# Mutating a minibinder against HycA

The target was the formate hydrogenlyase regulatory protein HycA from Shigella flexneri.

Target sequence: MTIWEISEKADYIAQRHRRLQDQWHIYCNSLVQGITLSKARLHHAMSCAPDKELCFVLFEHFRIYVTLADGFNSHTIEYYVETKDGEDKQRIAQAQLSIDGMIDGKVNIRDREQVLEHYLEKIAGVYDSLYTAIENNVPVNLSQLVKGQSPAA

Starting binder: GTIQEKAEEKLKKAKDEESIKDVLEVIFDPGNTPDQQAELSVKILEKFKKADPTKGAKKLFLNFLRAWAKFEDPENEDIKILLKEVEEMLANN

Predicted structure:
């Protein structure tokens, strides 16, 4: 393998990494705009988050984190929930981000309304679990908010 | 420009969270480019310093701008100015 063949591969890798990061940043800003500018009463507020993540506070108590999964070329967006009493983030959903700017093959990251709707579908289980606990007059249980959780019938 | 004047007009009437969202909708209209959004944000933030919105409206405005700017081009001079000003204003509250 020549230095020029290695250089060509290196440029390709750098270009793909930059392009993926650009798509992630566009998604994040579409979601921030979608949530903040929505006239719907979602009880979401922006919070300070680590670099590379978004954090929303729900009902002044629960935190939802949105992050691109660990790994140099990860295309997986992860959605986490935690209560204010812990740093234990638990994954509740995932989505796939394409290099061409689509989420789960169908949502354009530049369309903040579609991005918001998609996000709400991914975290709907949080609202369902909270609603059920409140309806039954029981404390909210984080394990009921974690992946694969279905509201009790 | 005309976009800036529209945003300033909305800001003069803005007190609560809903009215601050109207200001943000002008700045972040899908027809505006990221560079236009950054420039407008800096100019409107200057006017915002002289406004007296509710505590919640102020927090919404500043937290939105910080979150948005975090994922924008760090080499953009307007983004650098915006982040510095927003962080200072948040630190003073």
């Amino acid at each position: 393998m020549t230095i020029w063949e290695i250089s060509e591969k290196a440029d390709y890798i750098a270009q793909r990494h930059r392009r993926l990061q650009d798509q992630w940043h566009i998604y994040c800003n579409s979601l921030v705009q979608g949530i903040t500018l929505s006239k719907a009463r979602l009880h979401h507020a922006m919070s300070c988050a680590p670099d590379k993540e978004l954090c929303f506070v729900l009902f002044e108590h629960f935190r939802i984190y949105v992050t691109l999964a660990d790994g140099f070329n990860s295309h997986t967006i992860e959605y986490y929930v935690e209560t204010k009493d812990g740093e234990d983030k638990q994954r509740i959903a995932q989505a796939q981000l394409s290099i061409d700017g689509m989420i789960d093959g169908k949502v354009n990251i530049r369309d903040r309304e579609q991005v918001l709707e998609h996000y709400l579908e991914k975290i709907a289980g949080v609202y369902d679990s909270l609603y059920t606990a409140i309806e039954n007059n029981v404390p909210v249980n984080l394990s009921q908010l974690v992946k694969g959780q279905s509201p009790a019938a | 420009g005309t976009i800036q004047e529209k945003a300033e007009e909305k800001l003069k009437k803005a007190k609560d969270e809903e009215s601050i969202k109207d200001v943000l909708e002008v700045i972040f209209d899908p027809g505006n480019t990221p560079d236009q959004q950054a420039e407008l944000s800096v100019k409107i933030l200057e006017k915002f310093k002289k406004a007296d919105p509710t505590k919640g409206a102020k927090k919404l405005f500043l937290n939105f701008l910080r979150a948005w700017a975090k994922f924008e081009d760090p080499e953009n001079e307007d983004i650098k100015i915006l982040l510095k000003e927003v962080e200072e204003m948040l630190a003073n509250n």

All structures and binding outcomes here were predicted by computation, and none was measured experimentally.

## 1. Asp29 and Met89

The first variant changed binder aspartate 29 to lysine, in a loop, and methionine 89 to leucine, in helix 5. Neither original residue had a lasting contact with HycA. The pair was expected to raise affinity, and this variant became the incumbent.

The new side chains did not engage the target either. Binder Glu25 gained a salt bridge to target Arg112, while Glu18 and Asp22 lost theirs to target Lys39. These shifts did not clearly explain the gain, and neither mutation could be credited alone.

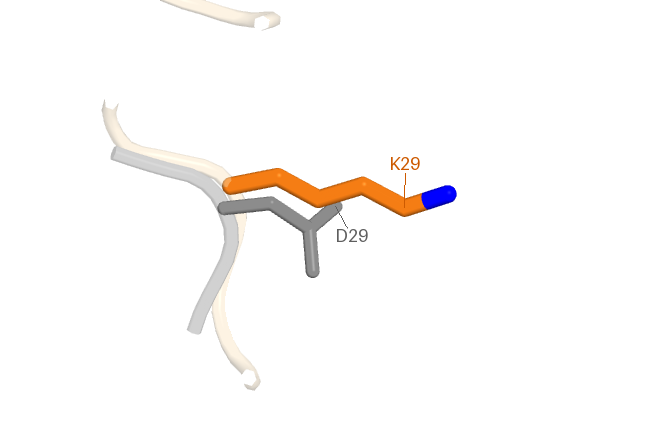
Aspartate 29 to lysine, old side chain gray and new orange, with no target residue (otherwise blue) near enough to draw. Dashes in these pictures mark polar contacts in a single prediction; only those that persist from model to model count as bonds in the text.

## 2. Trp68

In helix 4, binder tryptophan 68 went to tyrosine. The tryptophan had rested against target Asn29 and hydrogen-bonded to it through the backbone. The predicted interaction probably lost strength against the incumbent, which stayed.

Tyr68 only grazed Asn29, and binder Lys70 lost a hydrogen bond to the backbone of target Pro50. The smaller ring may have covered Asn29 less well.

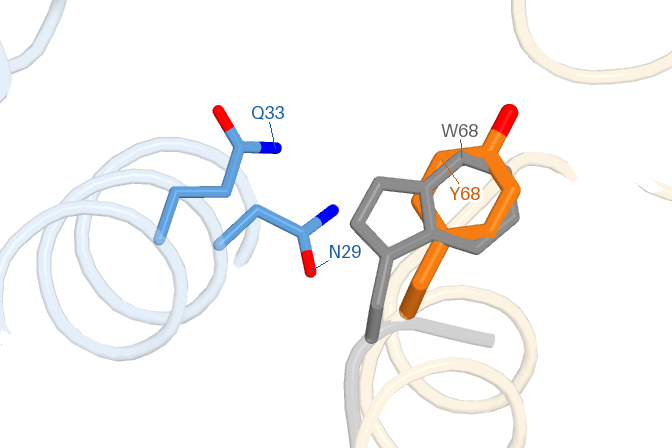
Tryptophan 68 to tyrosine, with target Asn29 and Gln33.

## 3. Lys21, Leu24, Ala67 and Phe71

This variant took lysine 21 to asparagine, leucine 24 to histidine, alanine 67 to asparagine and phenylalanine 71 to tryptophan. In helix 2, Lys21 had hydrogen-bonded to the backbone of target Thr36, and Leu24 had brushed Thr36 and Leu37. In helix 4, Ala67 had met target Val32, and Phe71 had lain against His25, Cys28, Lys52 and Leu54.

Predicted binding was severely impaired, and the variant was dropped. The binder could not be placed reliably, so its contacts offered no explanation.

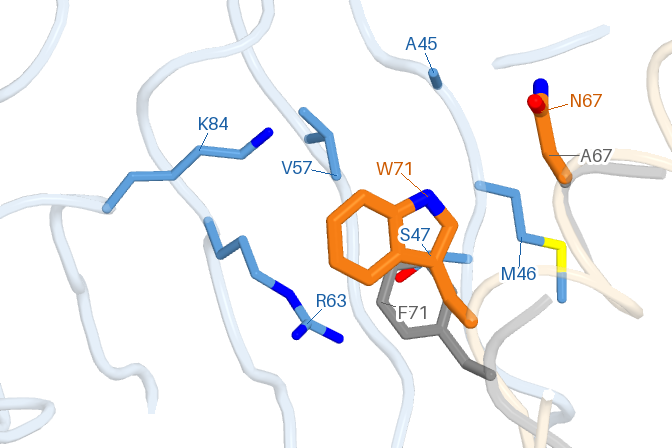
Phenylalanine 71 to tryptophan and alanine 67 to asparagine, with the old binder overlaid on the new pose near target Ala45, Met46 and Ser47.

## 4. Ser41, Trp68, Glu72 and Leu83

Next came serine 41 to alanine, tryptophan 68 to tyrosine, glutamate 72 to glutamine and leucine 83 to arginine. Only Trp68 and the loop residue Glu72 had engaged the target, both hydrogen-bonding to its Asn29. The set was expected to lower affinity slightly and was not kept.

Tyr68 and Gln72 scarcely reached Asn29. New contacts elsewhere, including a hydrogen bond from the binder's Phe71 backbone to Asn29, may have softened the loss.

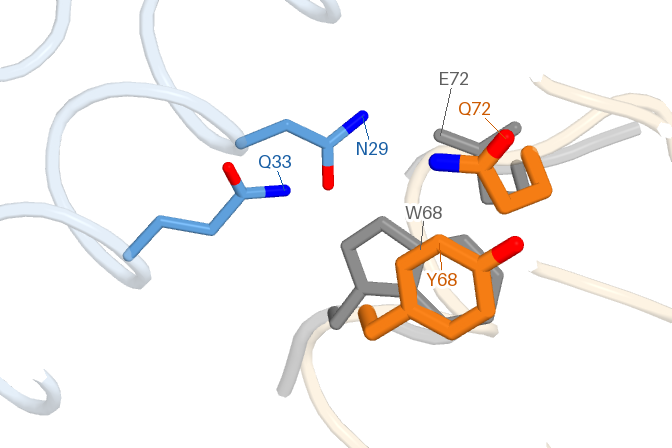
Tryptophan 68 to tyrosine and glutamate 72 to glutamine, with target Asn29 and Gln33.

## 5. Glu25, Ile44, Trp68 and Glu72

Tryptophan 68 to tyrosine and glutamate 72 to glutamine, both facing target Asn29, returned alongside glutamate 25 to tyrosine and isoleucine 44 to leucine. Glu25 had formed a salt bridge with target Arg112, while Ile44 lay outside the interface. The modelled interaction was weaker, so the incumbent stood.

Contact with Asn29 faded again, Tyr25 merely skimmed target Leu37 and Arg112, and binder Pro30 came off Arg112. Loosening both patches together was a plausible cause.

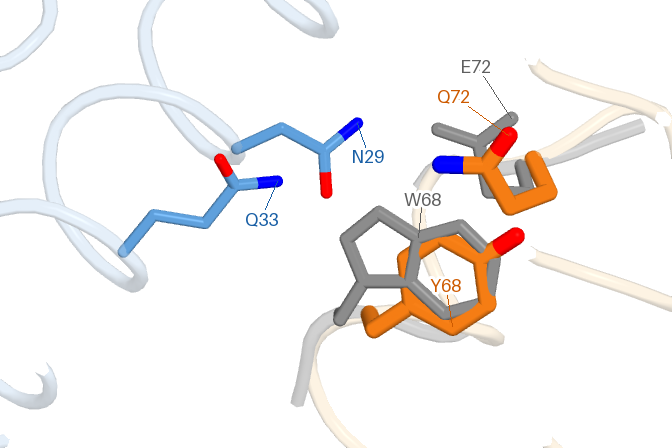
Target Asn29 and Gln33 beside tryptophan 68 to tyrosine and glutamate 72 to glutamine.

## 6. Gly1, Gly56, Trp68 and Leu83

Here the mutations were glycine 1 to glutamine, glycine 56 to alanine, tryptophan 68 to tyrosine and leucine 83 to lysine. Only Trp68 had consistently touched the target, at Asn29. Predicted binding was slightly improved, and all four were carried forward.

Tyr68 again made marginal contact, the other three stayed out of the interface, and binder Lys70 settled against target Asp51. Since the tyrosine alone had probably hurt, the benefit presumably involved its companions. Alanine, for instance, might have steadied helix 4 better than glycine, but no variant isolated this.

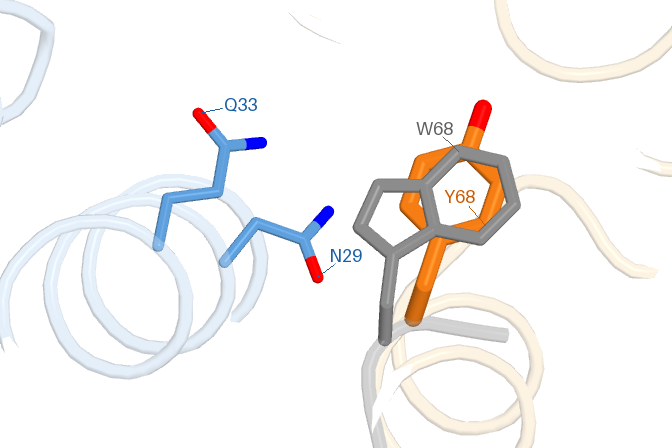
Tryptophan 68 to tyrosine, near target Asn29 and Gln33.

## 7. Arg66, Tyr68, Lys70 and Phe71

Helix 4 received arginine 66 to methionine, tyrosine 68 to histidine, lysine 70 to tryptophan and phenylalanine 71 to threonine. Arg66 had leaned on target Cys48, and Tyr68 had grazed Asn29. Lys70 had touched target Asp51 and hydrogen-bonded to the backbone of Ala49, Pro50 and Glu53, while Phe71 had covered His25, Cys28 and Leu54. The combination was expected to lower affinity sharply and was discarded.

Met66 lay against target Ala49 and Pro50, and Trp70 against His25, Cys28 and Pro50. His68 and Thr71 both hydrogen-bonded to target Asn29, but Thr71 missed Leu54, and binder Leu60 left target Thr36. The added polar contacts apparently could not replace the lost nonpolar packing.

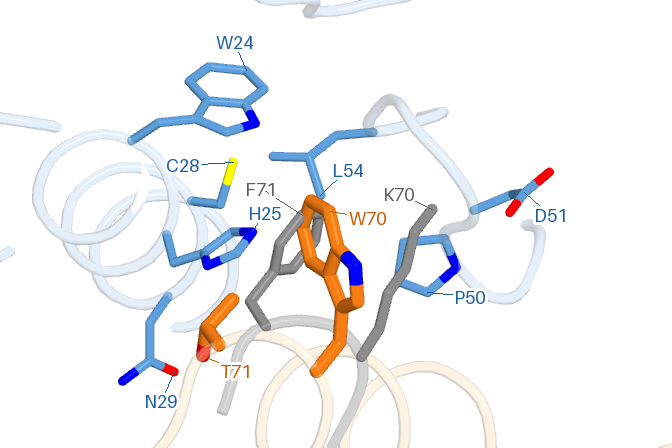
Lysine 70 to tryptophan and phenylalanine 71 to threonine, with target His25, Cys28, Asn29, Pro50 and Leu54.

## 8. Pro30

Binder proline 30, a loop residue in light contact with target Arg112, went to tyrosine. The computed interaction was far weaker than the incumbent's, and the proline stayed.

No dependable binding geometry emerged. Proline's rigid ring may have shaped the loop after helix 2, or tyrosine may have been too bulky there.

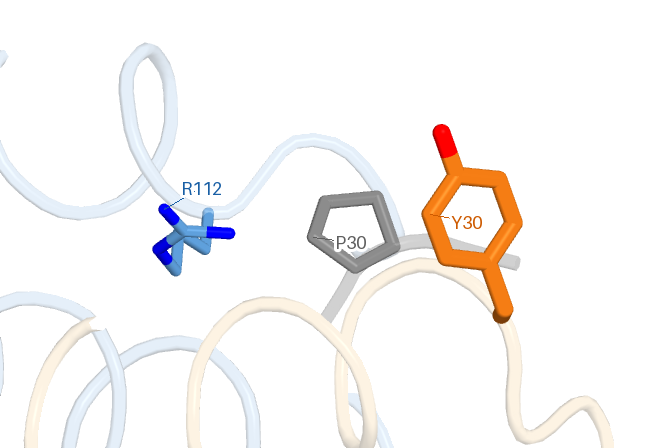
Proline 30 to tyrosine, with target Arg112.

## 9. Glu25 and Lys70

This variant paired glutamate 25 to tryptophan with lysine 70 to phenylalanine. Glu25 had rested on target Leu37, and Lys70 had held the target loop from Ala49 to Glu53. Predicted binding was roughly preserved, and the incumbent remained.

Trp25 made only glancing contacts, while Phe70 lay on target Pro50 and Asp51. Binder Arg66 also gained packing on that loop, so surface contact may have offset the missing hydrogen bonds.

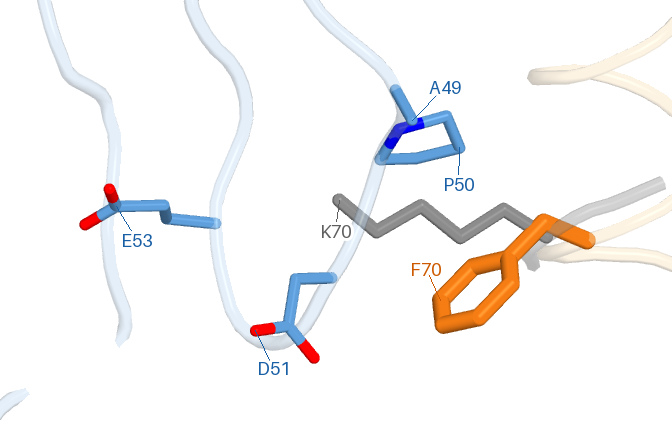
Lysine 70 to phenylalanine, with target Ala49, Pro50, Asp51 and Glu53.

## 10. Tyr68, Lys70, Phe71 and Glu72

The mutations were tyrosine 68 to histidine, lysine 70 to leucine, phenylalanine 71 to leucine and glutamate 72 to glutamine. Tyr68 had brushed target Asn29, and Glu72 had hydrogen-bonded to it. Lys70 had gripped the target's Pro50 loop, and Phe71 its His25, Cys28 and Leu54. The set was expected to leave affinity about intact and was not adopted.

His68 took over hydrogen bonding to Asn29 as Gln72 let go. Leu70 met target Ala49 and Pro50, and Leu71 met Cys28, Asn29 and Pro50. Gains and losses may have cancelled.

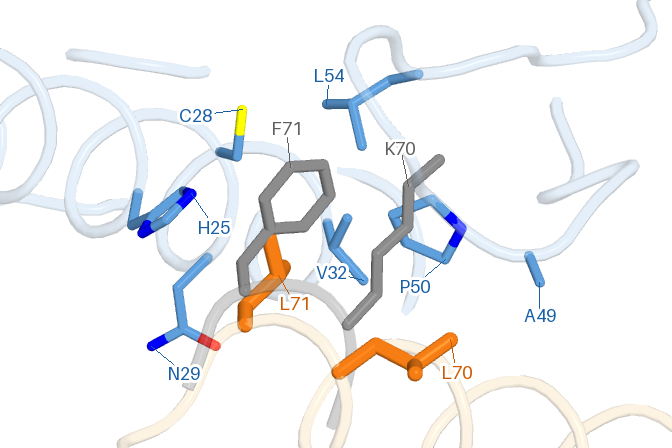
Phenylalanine 71 and lysine 70 each to leucine, with target Cys28, Asn29, Ala49 and Pro50.

## 11. Leu90

Binder leucine 90, in helix 5 and without a regular partner on HycA, went to lysine. The predicted interaction kept about the strength of the incumbent, which was retained. Lys90 found no partner either, the likely reason it mattered so little.

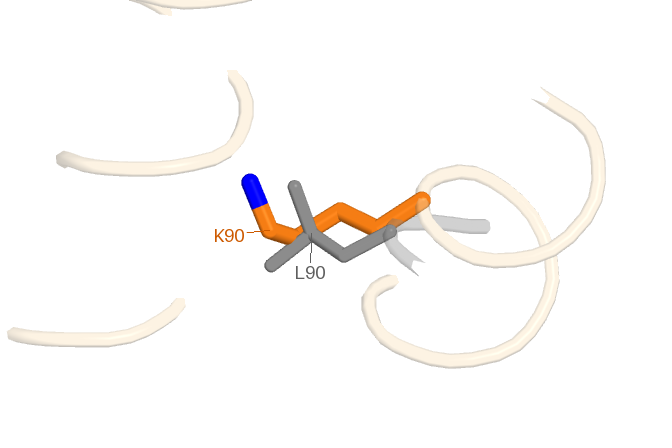
Leucine 90 to lysine, with no target residue close enough to show.

## 12. Lys21, Pro53, Arg66 and Ala67

This variant combined lysine 21 to aspartate, proline 53 to alanine, arginine 66 to methionine and alanine 67 to phenylalanine. Lys21 had lain along target Thr36 and hydrogen-bonded to its backbone. Arg66 had touched target Cys48 and Ala67 target Val32, while binder Pro53 had no stable contact. Modelled binding was heavily impaired, and nothing was kept.

Asp21 lost the hydrogen bond, Met66 disengaged, and binder Leu60 left Thr36. Phe67 reached target Met46, Ser47 and Leu54 instead of Val32. Its ring may have been too large for alanine's place, although the other mutations could share the blame.

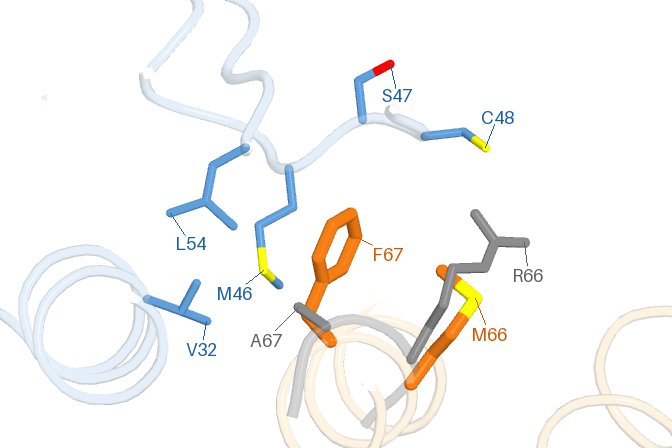
Alanine 67 to phenylalanine and arginine 66 to methionine, with target Val32, Met46, Ser47, Cys48 and Leu54.

## 13. Glu72

Binder glutamate 72, which had hydrogen-bonded to target Asn29 from just beyond helix 4, went to threonine. The mutation was expected to raise affinity, and it entered the incumbent.

Thr72 kept a hydrogen bond to Asn29, and the backbone of binder Phe71 gained one. The shorter, neutral side chain probably let the helix end sit more snugly while still offering a polar partner.

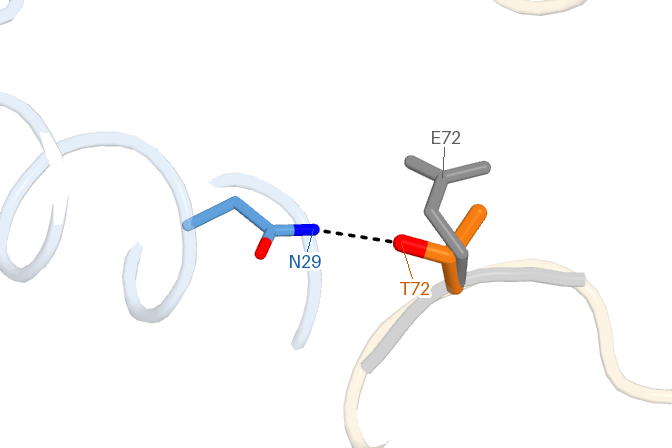
Glutamate 72 to threonine, with target Asn29.

## 14. Phe71

Binder phenylalanine 71 went to leucine, this time alone. Its ring had nestled among target His25, Cys28, Lys52 and Leu54, with its backbone bonded to Asn29. The predicted interaction lost strength, so phenylalanine stayed.

Leu71 kept the backbone bond and touched Cys28 and Asn29, but gave up His25, Lys52 and Leu54. Leucine seemed too small to span this patch, a cost that accompanying mutations may have masked in variant 10.

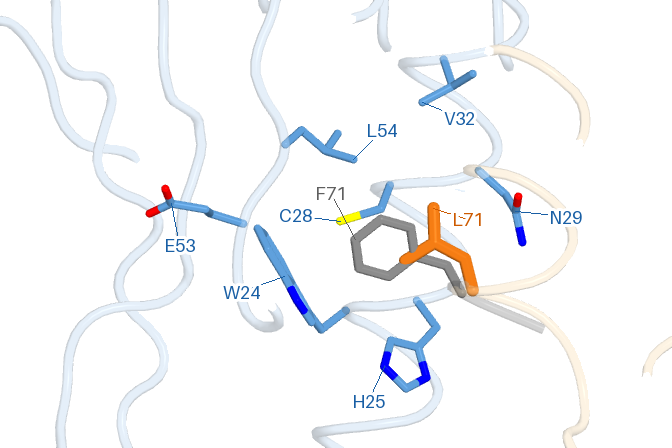
Phenylalanine 71 to leucine, with target His25, Cys28, Asn29 and Leu54.

## 15. Phe71

From the same starting contacts, binder phenylalanine 71 went to isoleucine. Computed binding was greatly impaired, and the mutation was rejected.

Ile71 touched only target Cys28 and Asn29 and, unlike leucine, lost the backbone hydrogen bond. Binder Ala67 also came off target Val32. Branching close to the backbone may have disturbed the seating of the helix, adding to the loss of the ring.

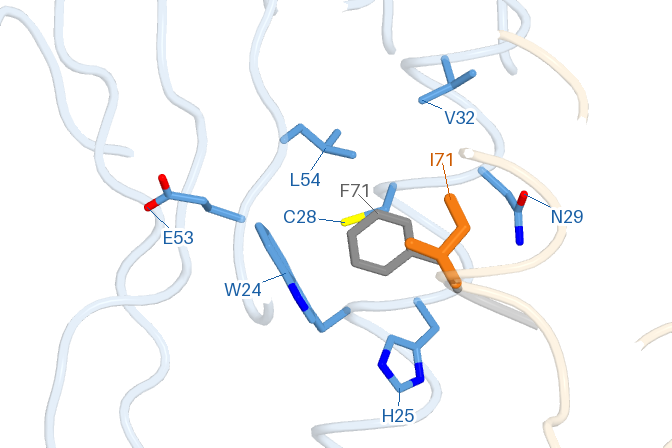
Phenylalanine 71 to isoleucine, with target His25, Cys28, Asn29, Val32 and Leu54.

## 16. Glu25 and Phe64

Glutamate 25 to isoleucine came with phenylalanine 64 to tyrosine. Glu25 had just reached target Leu37, while Phe64, in helix 4, had covered target Val32, Gln33 and Thr36. The pair was expected to lower affinity steeply, and the incumbent held.

Ile25 sat against Leu37. Tyr64 shifted to target Ile35, Thr36 and Met46 and hydrogen-bonded to the backbone of His44, while binder Pro30, Leu60 and Ala67 lost their packing. The hydroxyl may have pulled the binder out of register, though it was never tested alone.

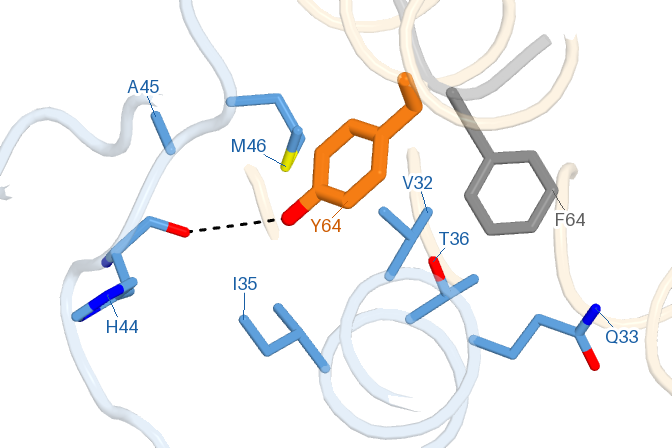
Phenylalanine 64 to tyrosine, with target Val32, Gln33, Ile35, Thr36, His44 and Met46.

## 17. Lys70

Binder lysine 70 went to tryptophan. It had hydrogen-bonded to the backbone of target Ala49, Pro50 and Glu53 and rested on Asp51. The modelled interaction roughly matched the incumbent's, and lysine was retained.

Trp70 lay on Pro50, while binder Asn63 picked up target Met46 and Ser47, and binder Arg66 reached Ala49. As in variant 9, new contacts seemed to compensate for lysine's hydrogen bonds.

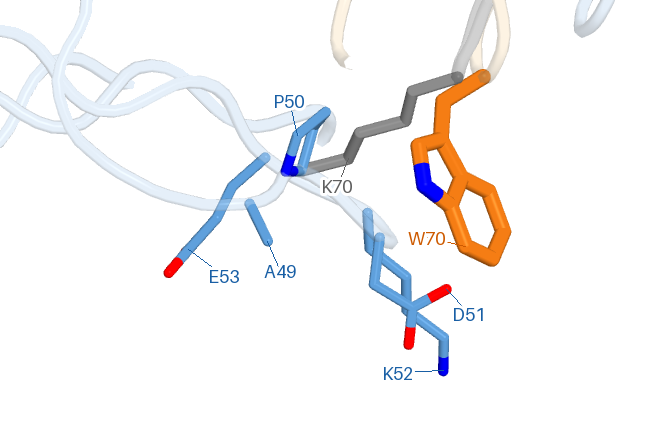
Lysine 70 to tryptophan, with target Ala49 through Glu53.

## The final design and what HycA wants

The best design was variant 13, predicted to bind far better than the start. It carried glycine 1 to glutamine, aspartate 29 to lysine, glycine 56 to alanine, tryptophan 68 to tyrosine, glutamate 72 to threonine, leucine 83 to lysine and methionine 89 to leucine, and its interface was modelled with confidence.

Final binder: QTIQEKAEEKLKKAKDEESIKDVLEVIFKPGNTPDQQAELSVKILEKFKKADPTKAAKKLFLNFLRAYAKFTDPENEDIKILKKEVEELLANN

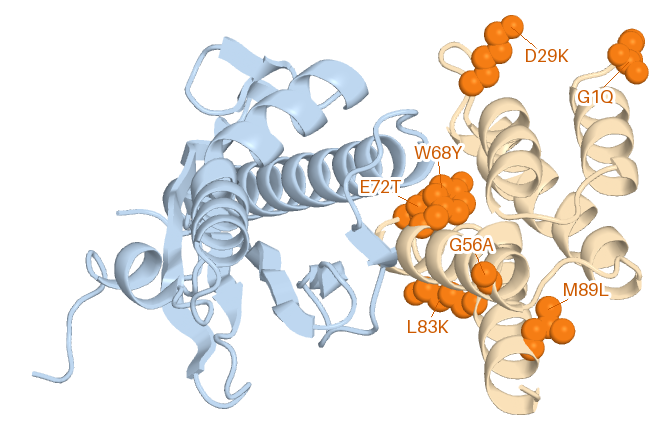
The final complex, target pale blue and binder pale orange, with side chains that differ from the start as orange spheres.

The predictions favored laying binder helix 4 along the target helix from His25 to Thr36. That meant phenylalanine at 71 to span target His25, Cys28, Lys52 and Leu54, and a short hydrogen-bonding threonine at 72 for target Asn29. Less directly, they supported a small Ala67 against target Val32 and nonpolar Phe64 and Leu60 around target Thr36. Binder Lys21 also met Thr36, Phe28 engaged target Gln33 and Arg112, and Pro30 rested on Arg112. Binder position 70 was more permissive, accepting lysine or an aromatic ring against the target's Pro50 loop.

The predictions disfavored aliphatic replacements for Phe71 alone, especially isoleucine, and tyrosine at 30. Larger residues at 67 and tyrosine at 64 also looked risky, though each appeared only in combination. Tyr68 survived without showing a benefit of its own, whereas positions outside the interface seemed able to improve predicted binding and deserved attention too.